# Fitting an antibody to the ribonuclease P protein

A protein surface that mixes lysine and arginine with hydrophobic side chains and exposed backbone poses an awkward chemical problem. Covering the nonpolar parts is generally favorable, but every charge or peptide group that loses its water in the process needs a new partner. The target here, the ribonuclease P protein component of *Streptococcus pyogenes* serotype M1, presented such a surface to a series of antibody Fv variants.

Target sequence: MKKTYRVKREKDFQAIFKDGKSTANRKFVIYHLNRGQDHFRVGISVGKKIGNAVTRNAVKRKIRHVIMALGHQLKSEDFVVIARKGVESLEYQELQQNLHHVLKLAQLLEKGFESEEKH

Starting design: VH: EVQLVQSGAEVKKPGSSVKVSCKASGGIFKDYAFSWVRQAPGQGLEWMGGINELLDTTNYAQKFQGRVTITADESTSTAYMELSSLRSEDTAVYYCARRNGVNKGDPGSWGQGTLVTVSS VL: NFMLTQPHSVSESPGKTVTISCTRSSGSIADQSVYWYQQRPGSAPTTVIYRSDKRPSGVPDRFSGSIDSSSNSASLTISGLKTEDEADYYCQSSDDRGRLAVFGGGTKLTVL

Modelled complex:
């Protein structure tokens, strides 16, 4: 993932946590903040209780792949993806479905990529 | 409303340790950050440290680094604070406090306090 | 690290307005949330302001919180003072990384 699409500075993480909105499902928490930017930036947090370094890196890689595959379908906001316990047991397709679901709940997907959820 | 119920008052000798519990009800335990705060007689509030269950981090005030251990047990919904090498100056009321990291509308809540008396 | 400085005491008459300051020694007051706690004698603290300017449910709207970046301070304002507002008040904020918390020294409010 290109450096320009990553939240890297501690100050930027703190701004998202302080001023951003939060949305969750069973596998993820999303903090997000619109800062008037041209494209999204993402930070990924996988805590030590998820597993050892190998497991955490595998989870991070799957999350990055899902985010990169969505690309321009993501709204131009800063957001942090926090992995919850249980994410480490998901196959890639299940992880993709859960991450897509929470991004939809957070209203971070552009129109035309949502299912018929509205009734 | 969310309740934090702390363990009862303790009387300890210098050089010993104390472990105070804080049982939480309501909400998803892993969504919370817990803080431990003490208040010596006639004094202000002093932050000792905290455990963030959402982010999986634990942090201690420099003054207590090496003497304090803060833990949590999700299965019992309980946070703990252990203070070792007790001195008379550690006589205080010890509070736990909790704030939800997912629900940004949660103002947080405080336990009732636990009096720890350190006397020879 | 940093300090939060509060006046030791303030006093004012019932029905009047009081402002309690909380000045941050280093780093910006605006970069981390400020919390305000009320503590009556013999009781645990309770939150009266969270996230710098939000009131918990059940806290009267005569309590308000604000931030002033130019003086690097937060303020708790209590209008329409009542005798029941007589308590100790503490501000709290975090370091620049959001990992360590610091309390102000506390302010005794007397309502005469």
């Amino acid at each position: 993932m290109k450096k320009t699409y990553r939240v890297k500075r501690e100050k930027d993480f703190q701004a998202i946590f302080k001023d951003g909105k939060s949305t969750a499902n069973r596998k993820f928490v999303i903090y997000h903040l619109n800062r008037g930017q041209d494209h999204f930036r993402v930070g990924i947090s996988v805590g030590k209780k998820i597993g050892n370094a190998v497991t955490r890196n595998a989870v991070k890689r799957k999350i990055r792949h899902v985010i990169m595959a969505l690309g321009h379908q993501l709204k131009s906001e800063d957001f942090v993806v926090i992995a919850r316990k249980g994410v480490e047991s998901l196959e890639y397709q299940e992880l993709q479905q859960n991450l897509h679901h929470v991004l939809k709940l957070a209203q971070l997907l552009e129109k035309g990529f949502e299912s018929e959820e509205k009734h | 409303e969310v309740q934090l119920v702390q363990s009862g008052a303790e009387v300890k000798k210098p050089g010993s340790s104390v472990k105070v519990s804080c049982k939480a009800s309501g909400g998803i335990f892993k969504d919370y950050a817990f803080s431990w705060v003490r208040q010596a007689p006639g004094q202000g509030l002093e932050w000792m440290g905290g455990i963030n269950e959402l982010l999986d981090t634990t942090n201690y005030a420099q003054k207590f680094q090496g003497r304090v251990t803060i833990t949590a047990d999700e299965s019992t919904s309980t946070a703990y604070m252990e203070l070792s090498s007790l001195r008379s100056e550690d006589t205080a009321v010890y509070y736990c406090a909790r704030r939800n990291g997912v629900n940004k509308g949660d103002p947080g809540s405080w336990g009732q306090g636990t009096l720890v008396t350190v006397s020879s | 690290n940093f300090m939060l400085t509060q006046p030791h005491s303030v006093s004012e008459s019932p029905g009047k307005t009081v402002t309690i300051s909380c000045t941050r020694s280093s780093g910006s007051i605006a970069d981390q949330s400020v919390y305000w706690y009320q503590q009556r004698p013999g009781s645990a603290p309770t939150t009266v302001i969270y996230r710098s300017d939000k009131r918990p449910s059940g806290v009267p709207d005569r309590f308000s919180g604000s931030i002033d970046s130019s003086s690097n301070s937060a303020s708790l304002t209590i209008s329409g003072l009542k005798t029941e507002d007589e308590a100790d008040y503490y501000c709290q904020s975090s370091d620049d990384r959001g990992r360590l918390a610091v309390f102000g020294g506390g302010t005794k409010l007397t309502v005469l």

All structures and outcomes were computed, and none was checked by experiment. Each step made an edit to the parent, meaning the best design up to that point. Antibody residues are labelled heavy or light and numbered sequentially along each chain, not by an antibody numbering scheme.

## Step 1: heavy D31N

In the prediction, the heavy D31N variant looked like a far worse binder than the parent. The aspartate, in CDR-H1, had formed a salt bridge with target R84, and with asparagine the antibody could not be placed reliably. The two side chains are nearly the same size, which suggested that the negative charge mattered. Heavy D31 stayed.

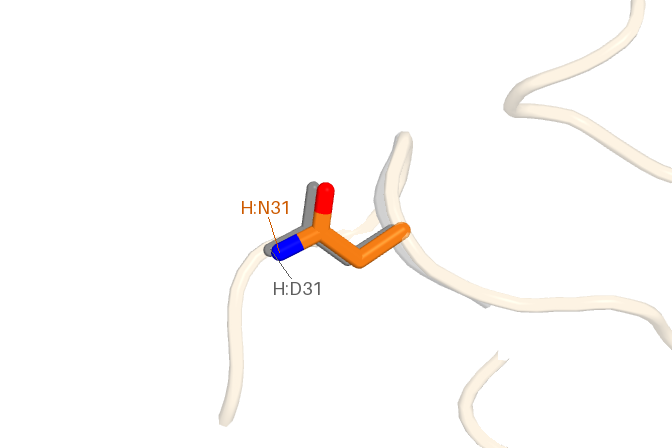
Heavy D31N with the parent overlaid on the new pose, the old side chain gray and the new one orange; target residues, blue in other close-ups, were too distant to draw. The close-ups each come from a single predicted structure, whose polar contacts are dashed; the text follows the consensus of the predictions, so the two can differ.

## Step 2: light S52D

With light S52D, predicted binding to the target was better. The serine, in CDR-L2, had made no consistent contact, whereas aspartate formed a salt bridge with target K18. Giving that lysine an oppositely charged partner probably explained the gain, and this variant became the parent.

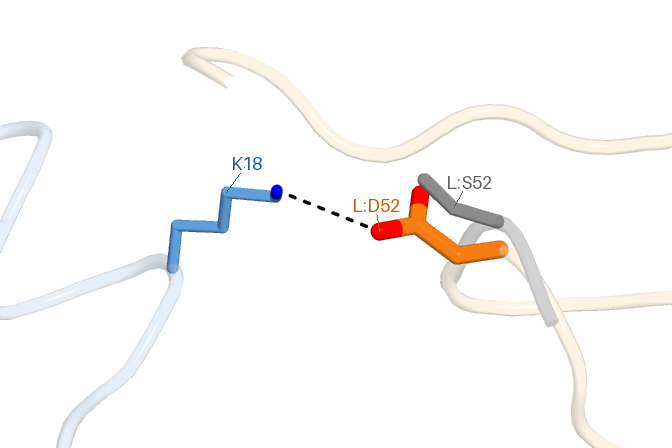
Light S52D with target K18.

## Step 3: light R97S

According to the prediction, the light R97S variant bound about as well as the parent. This CDR-L3 arginine had rested against target E10 and made a backbone hydrogen bond to target Q14. Serine kept only the hydrogen bond, while a few contacts changed elsewhere. The long side chain therefore seemed dispensable, but the edit offered no advantage and was not kept.

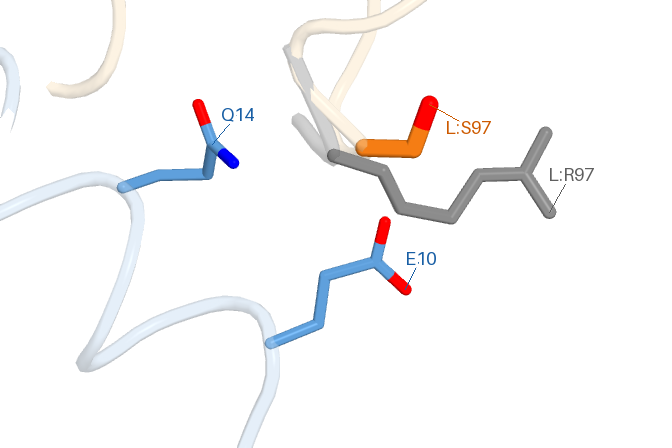
Light R97S with target E10 and Q14.

## Step 4: light D52W

With light D52W, the antibody was expected to bind far less avidly. The salt bridge to target K18 was gone, and no dependable binding arrangement emerged. Because uncharged serine had been tolerated here, tryptophan's bulk probably added to the cost of losing the charge. The parent kept its aspartate.

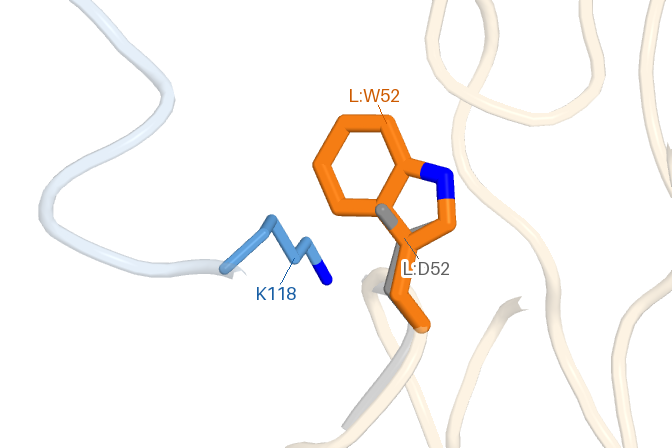
Light D52W with target K118, the parent overlaid on the new pose.

## Step 5: light G98Q

There was reason to expect that light G98Q made binding much weaker. The CDR-L3 glycine had only grazed target Q14, while glutamine lay against it and hydrogen-bonded to its backbone. Across the interface, however, heavy L55 lost its contact with target I82, and the heavy-chain contacts around target K49 rearranged. Making room for a side chain may have disturbed the wider fit, and the edit was dropped.

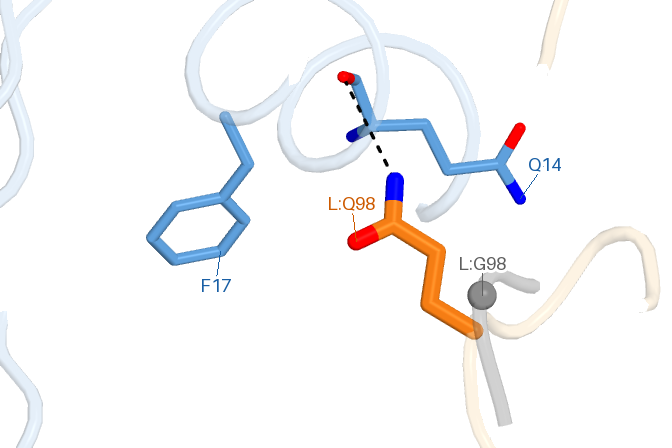
Light G98Q with target Q14 and F17.

## Step 6: heavy K104Y

With heavy K104Y included, the antibody was predicted to underperform the parent by a wide margin. This CDR-H3 lysine had hydrogen-bonded to the backbone of target F17, K18 and G20 while leaning on target Y31. The tyrosine variant had no convincing docked position. A lysine ammonium group can donate to several carbonyls at once, an arrangement that a phenol presumably could not reproduce. Lysine was retained.

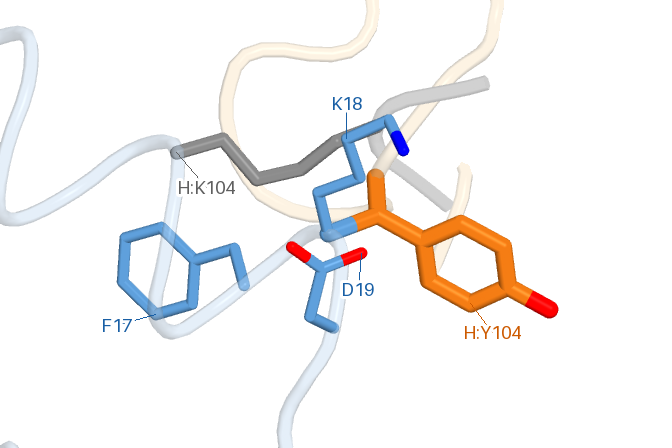
Heavy K104Y with target F17, K18 and D19, the parent overlaid on the new pose.

## Step 7: heavy E53L

As modelled, the heavy E53L variant looked like a better binder than the parent. The CDR-H2 glutamate had formed a salt bridge with target K49, which leucine merely brushed. Meanwhile, heavy K30 no longer held its positive charge close to that same lysine.

Relief of this repulsion may have helped, and exposed salt bridges often repay little of the cost of shedding water. The contacts did not settle the cause. The edit joined light S52D in the new parent.

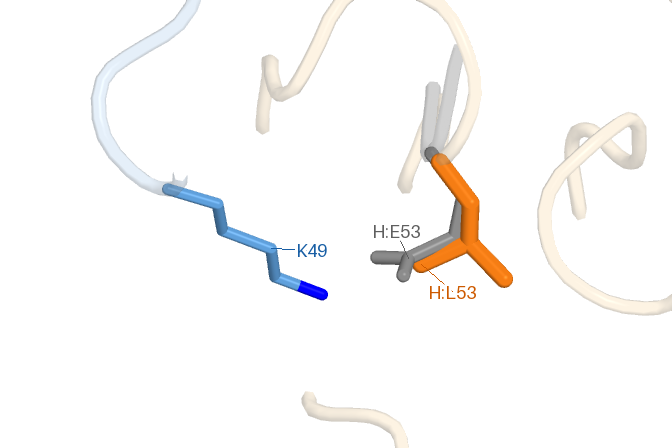
Heavy E53L with target K49.

## Step 8: heavy L55I

Once heavy L55I was made, predicted binding was far poorer. Both versions of this CDR-H2 residue sat against target I82, but the antibody shifted. Heavy L54 moved from target I82 to target V29, and heavy D31 lost its salt bridge with target R84. Isoleucine branches closer to the backbone than leucine, so it may have fitted only by displacing its surroundings. Leucine stayed.

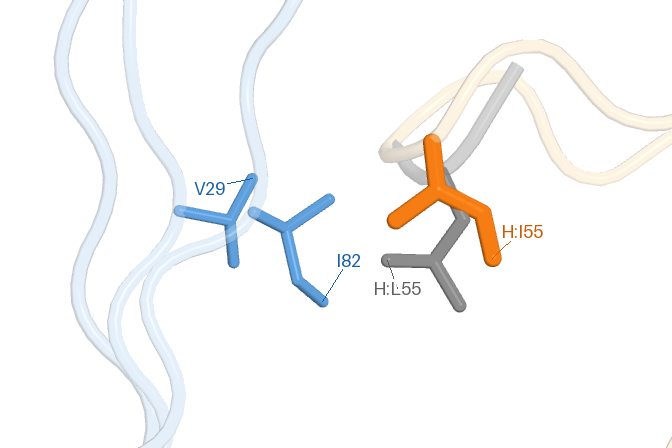
Heavy L55I with target V29 and I82, the parent overlaid on the new pose.

## Step 9: heavy L55N

The prediction had the heavy L55N variant binding much worse than the parent. Leucine had supplied a nonpolar partner for target I82, and with polar asparagine the placement of the antibody became uncertain. Together with the isoleucine result, this suggested that the position needed both hydrophobicity and a particular shape. The parent was unchanged.

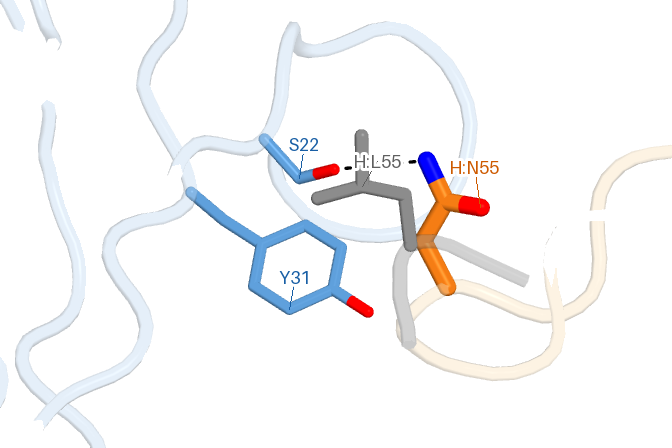
Heavy L55N with target S22 and Y31, the parent overlaid on the new pose.

## Step 10: light S33L

Carrying light S33L, the antibody was predicted to bind much less avidly. The CDR-L1 serine had made only glancing contact with target K18, yet the leucine variant yielded no trustworthy complex. So slight a contact did not explain the loss, though a larger, nonpolar residue may have crowded the loop. The edit was set aside.

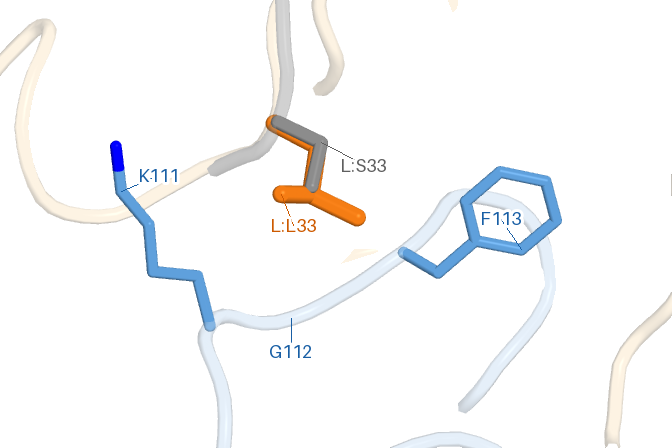
Light S33L with target K111, G112 and F113, the parent overlaid on the new pose.

## Step 11: light Q32Y

The computation gave reason to expect far weaker binding from light Q32Y. Glutamine, also in CDR-L1, had hydrogen-bonded to target Q14. Tyrosine pressed against that residue instead and made a backbone hydrogen bond to target K18. Light R97 also switched its backbone hydrogen bond from target Q14 to target E10. The new contacts apparently did not compensate for the polar partners that target Q14 lost, and glutamine remained.

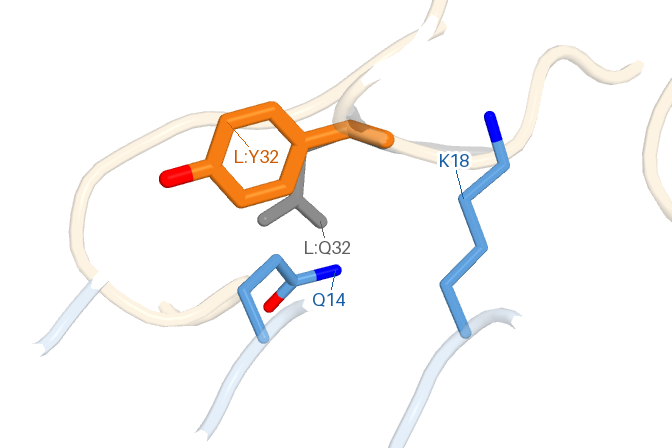
Light Q32Y with target Q14 and K18.

## Step 12: heavy K104R

With heavy K104R in place, the antibody was expected to fall far short of the parent. Arginine preserved the positive charge, but no well-defined complex replaced the one in which lysine engaged the backbone of target F17, K18 and G20. With tyrosine also disfavored, the likely requirement was lysine's reach and compact tip, which a broad, flat guanidinium group lacks. Lysine again stayed.

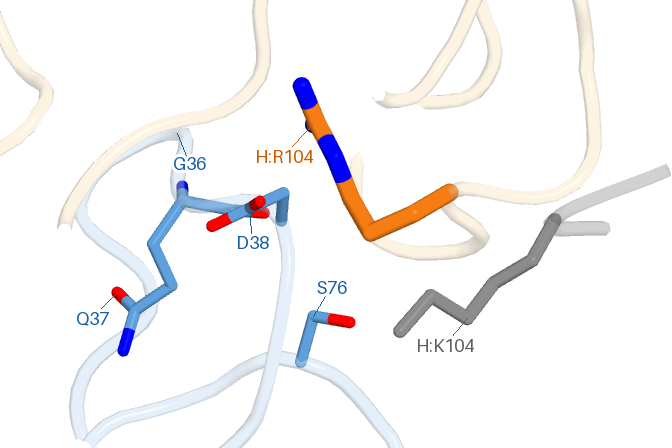
Heavy K104R with target G36, Q37, D38 and S76, the parent overlaid on the new pose.

## Step 13: heavy V102Y

The modelled heavy V102Y variant looked like a much worse binder than the parent. The CDR-H3 valine had nestled against target V29 and made a backbone hydrogen bond to target S22. Tyrosine kept both, spread across target S22, A24 and Y31, and added a backbone hydrogen bond to the last of these.

However, heavy K104 lost its bond to the backbone of target G20. That bond had also disappeared in step 3 without a penalty, so the contacts alone did not account for the result. The ring may simply have been too large, and valine was kept.

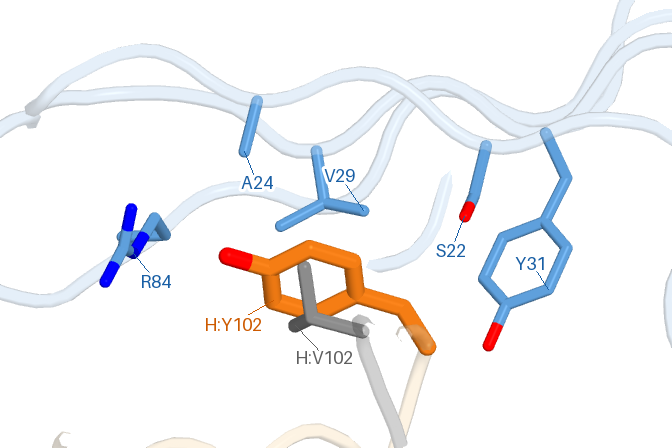
Heavy V102Y with target S22, A24, V29, Y31 and R84.

## Step 14: heavy K30E

After heavy K30E, binding to the target was predicted to be better. In the parent, this CDR-H1 lysine had no persistent contact, and glutamate only just reached target K49. No salt bridge appeared, so the benefit plausibly came from longer-range attraction to a positively charged part of the target. The edit was kept.

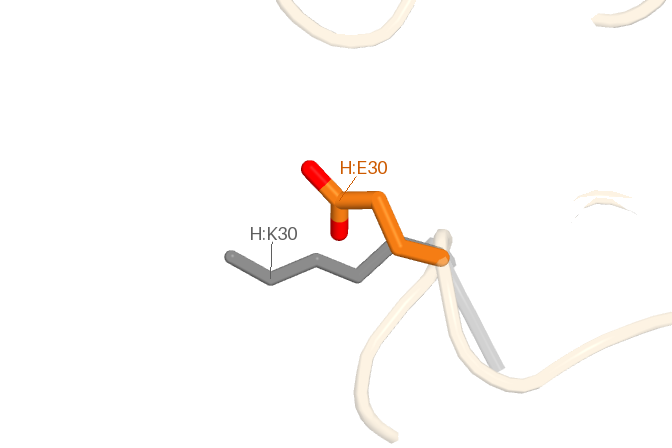
Heavy K30E, with no target residue near enough to draw.

## The design with light S52D and heavy K30E/E53L

The best design overall combined light S52D with heavy K30E/E53L. It was predicted to bind far better than the starting design, and its interface was modelled with confidence.

Final design: VH: EVQLVQSGAEVKKPGSSVKVSCKASGGIFEDYAFSWVRQAPGQGLEWMGGINLLLDTTNYAQKFQGRVTITADESTSTAYMELSSLRSEDTAVYYCARRNGVNKGDPGSWGQGTLVTVSS VL: NFMLTQPHSVSESPGKTVTISCTRSSGSIADQSVYWYQQRPGSAPTTVIYRDDKRPSGVPDRFSGSIDSSSNSASLTISGLKTEDEADYYCQSSDDRGRLAVFGGGTKLTVL

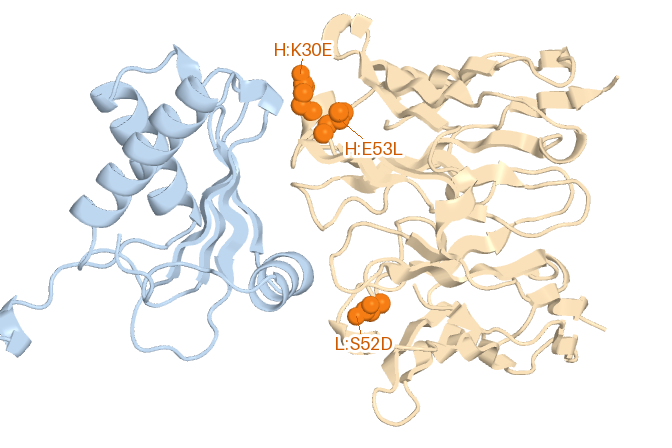
The whole final complex, with the target pale blue, the antibody pale orange and the side chains of light S52D and heavy K30E/E53L as orange spheres.

## What this target wants from a binder

The predictions favored acidic side chains facing the target's basic ones: heavy D31 against target R84, light D52 against target K18 and, more loosely, heavy E30 near target K49. Placement mattered, since leucine was preferred to a salt-bridging glutamate at heavy position 53.

They also favored closely fitted shapes. Heavy L54 and L55 covered target I82, with heavy L55 reaching target F17 as well, and compact heavy V102 met target V29. Heavy K104 supplied hydrogen bonds to the backbone of target F17, K18 and G20, while light Q32 gave target Q14 a polar partner. Heavy D56 engaged the backbone of target K48 and K49, though no edit tested its importance.

The changes to avoid, by these predictions, were neutralizing heavy D31, replacing heavy L55 or K104 even with a close relative, and introducing bulky side chains at heavy position 102 or light positions 32, 33, 52 and 98. Larger residues sometimes touched more of the target, but the predictions favored those that preserved the existing fit.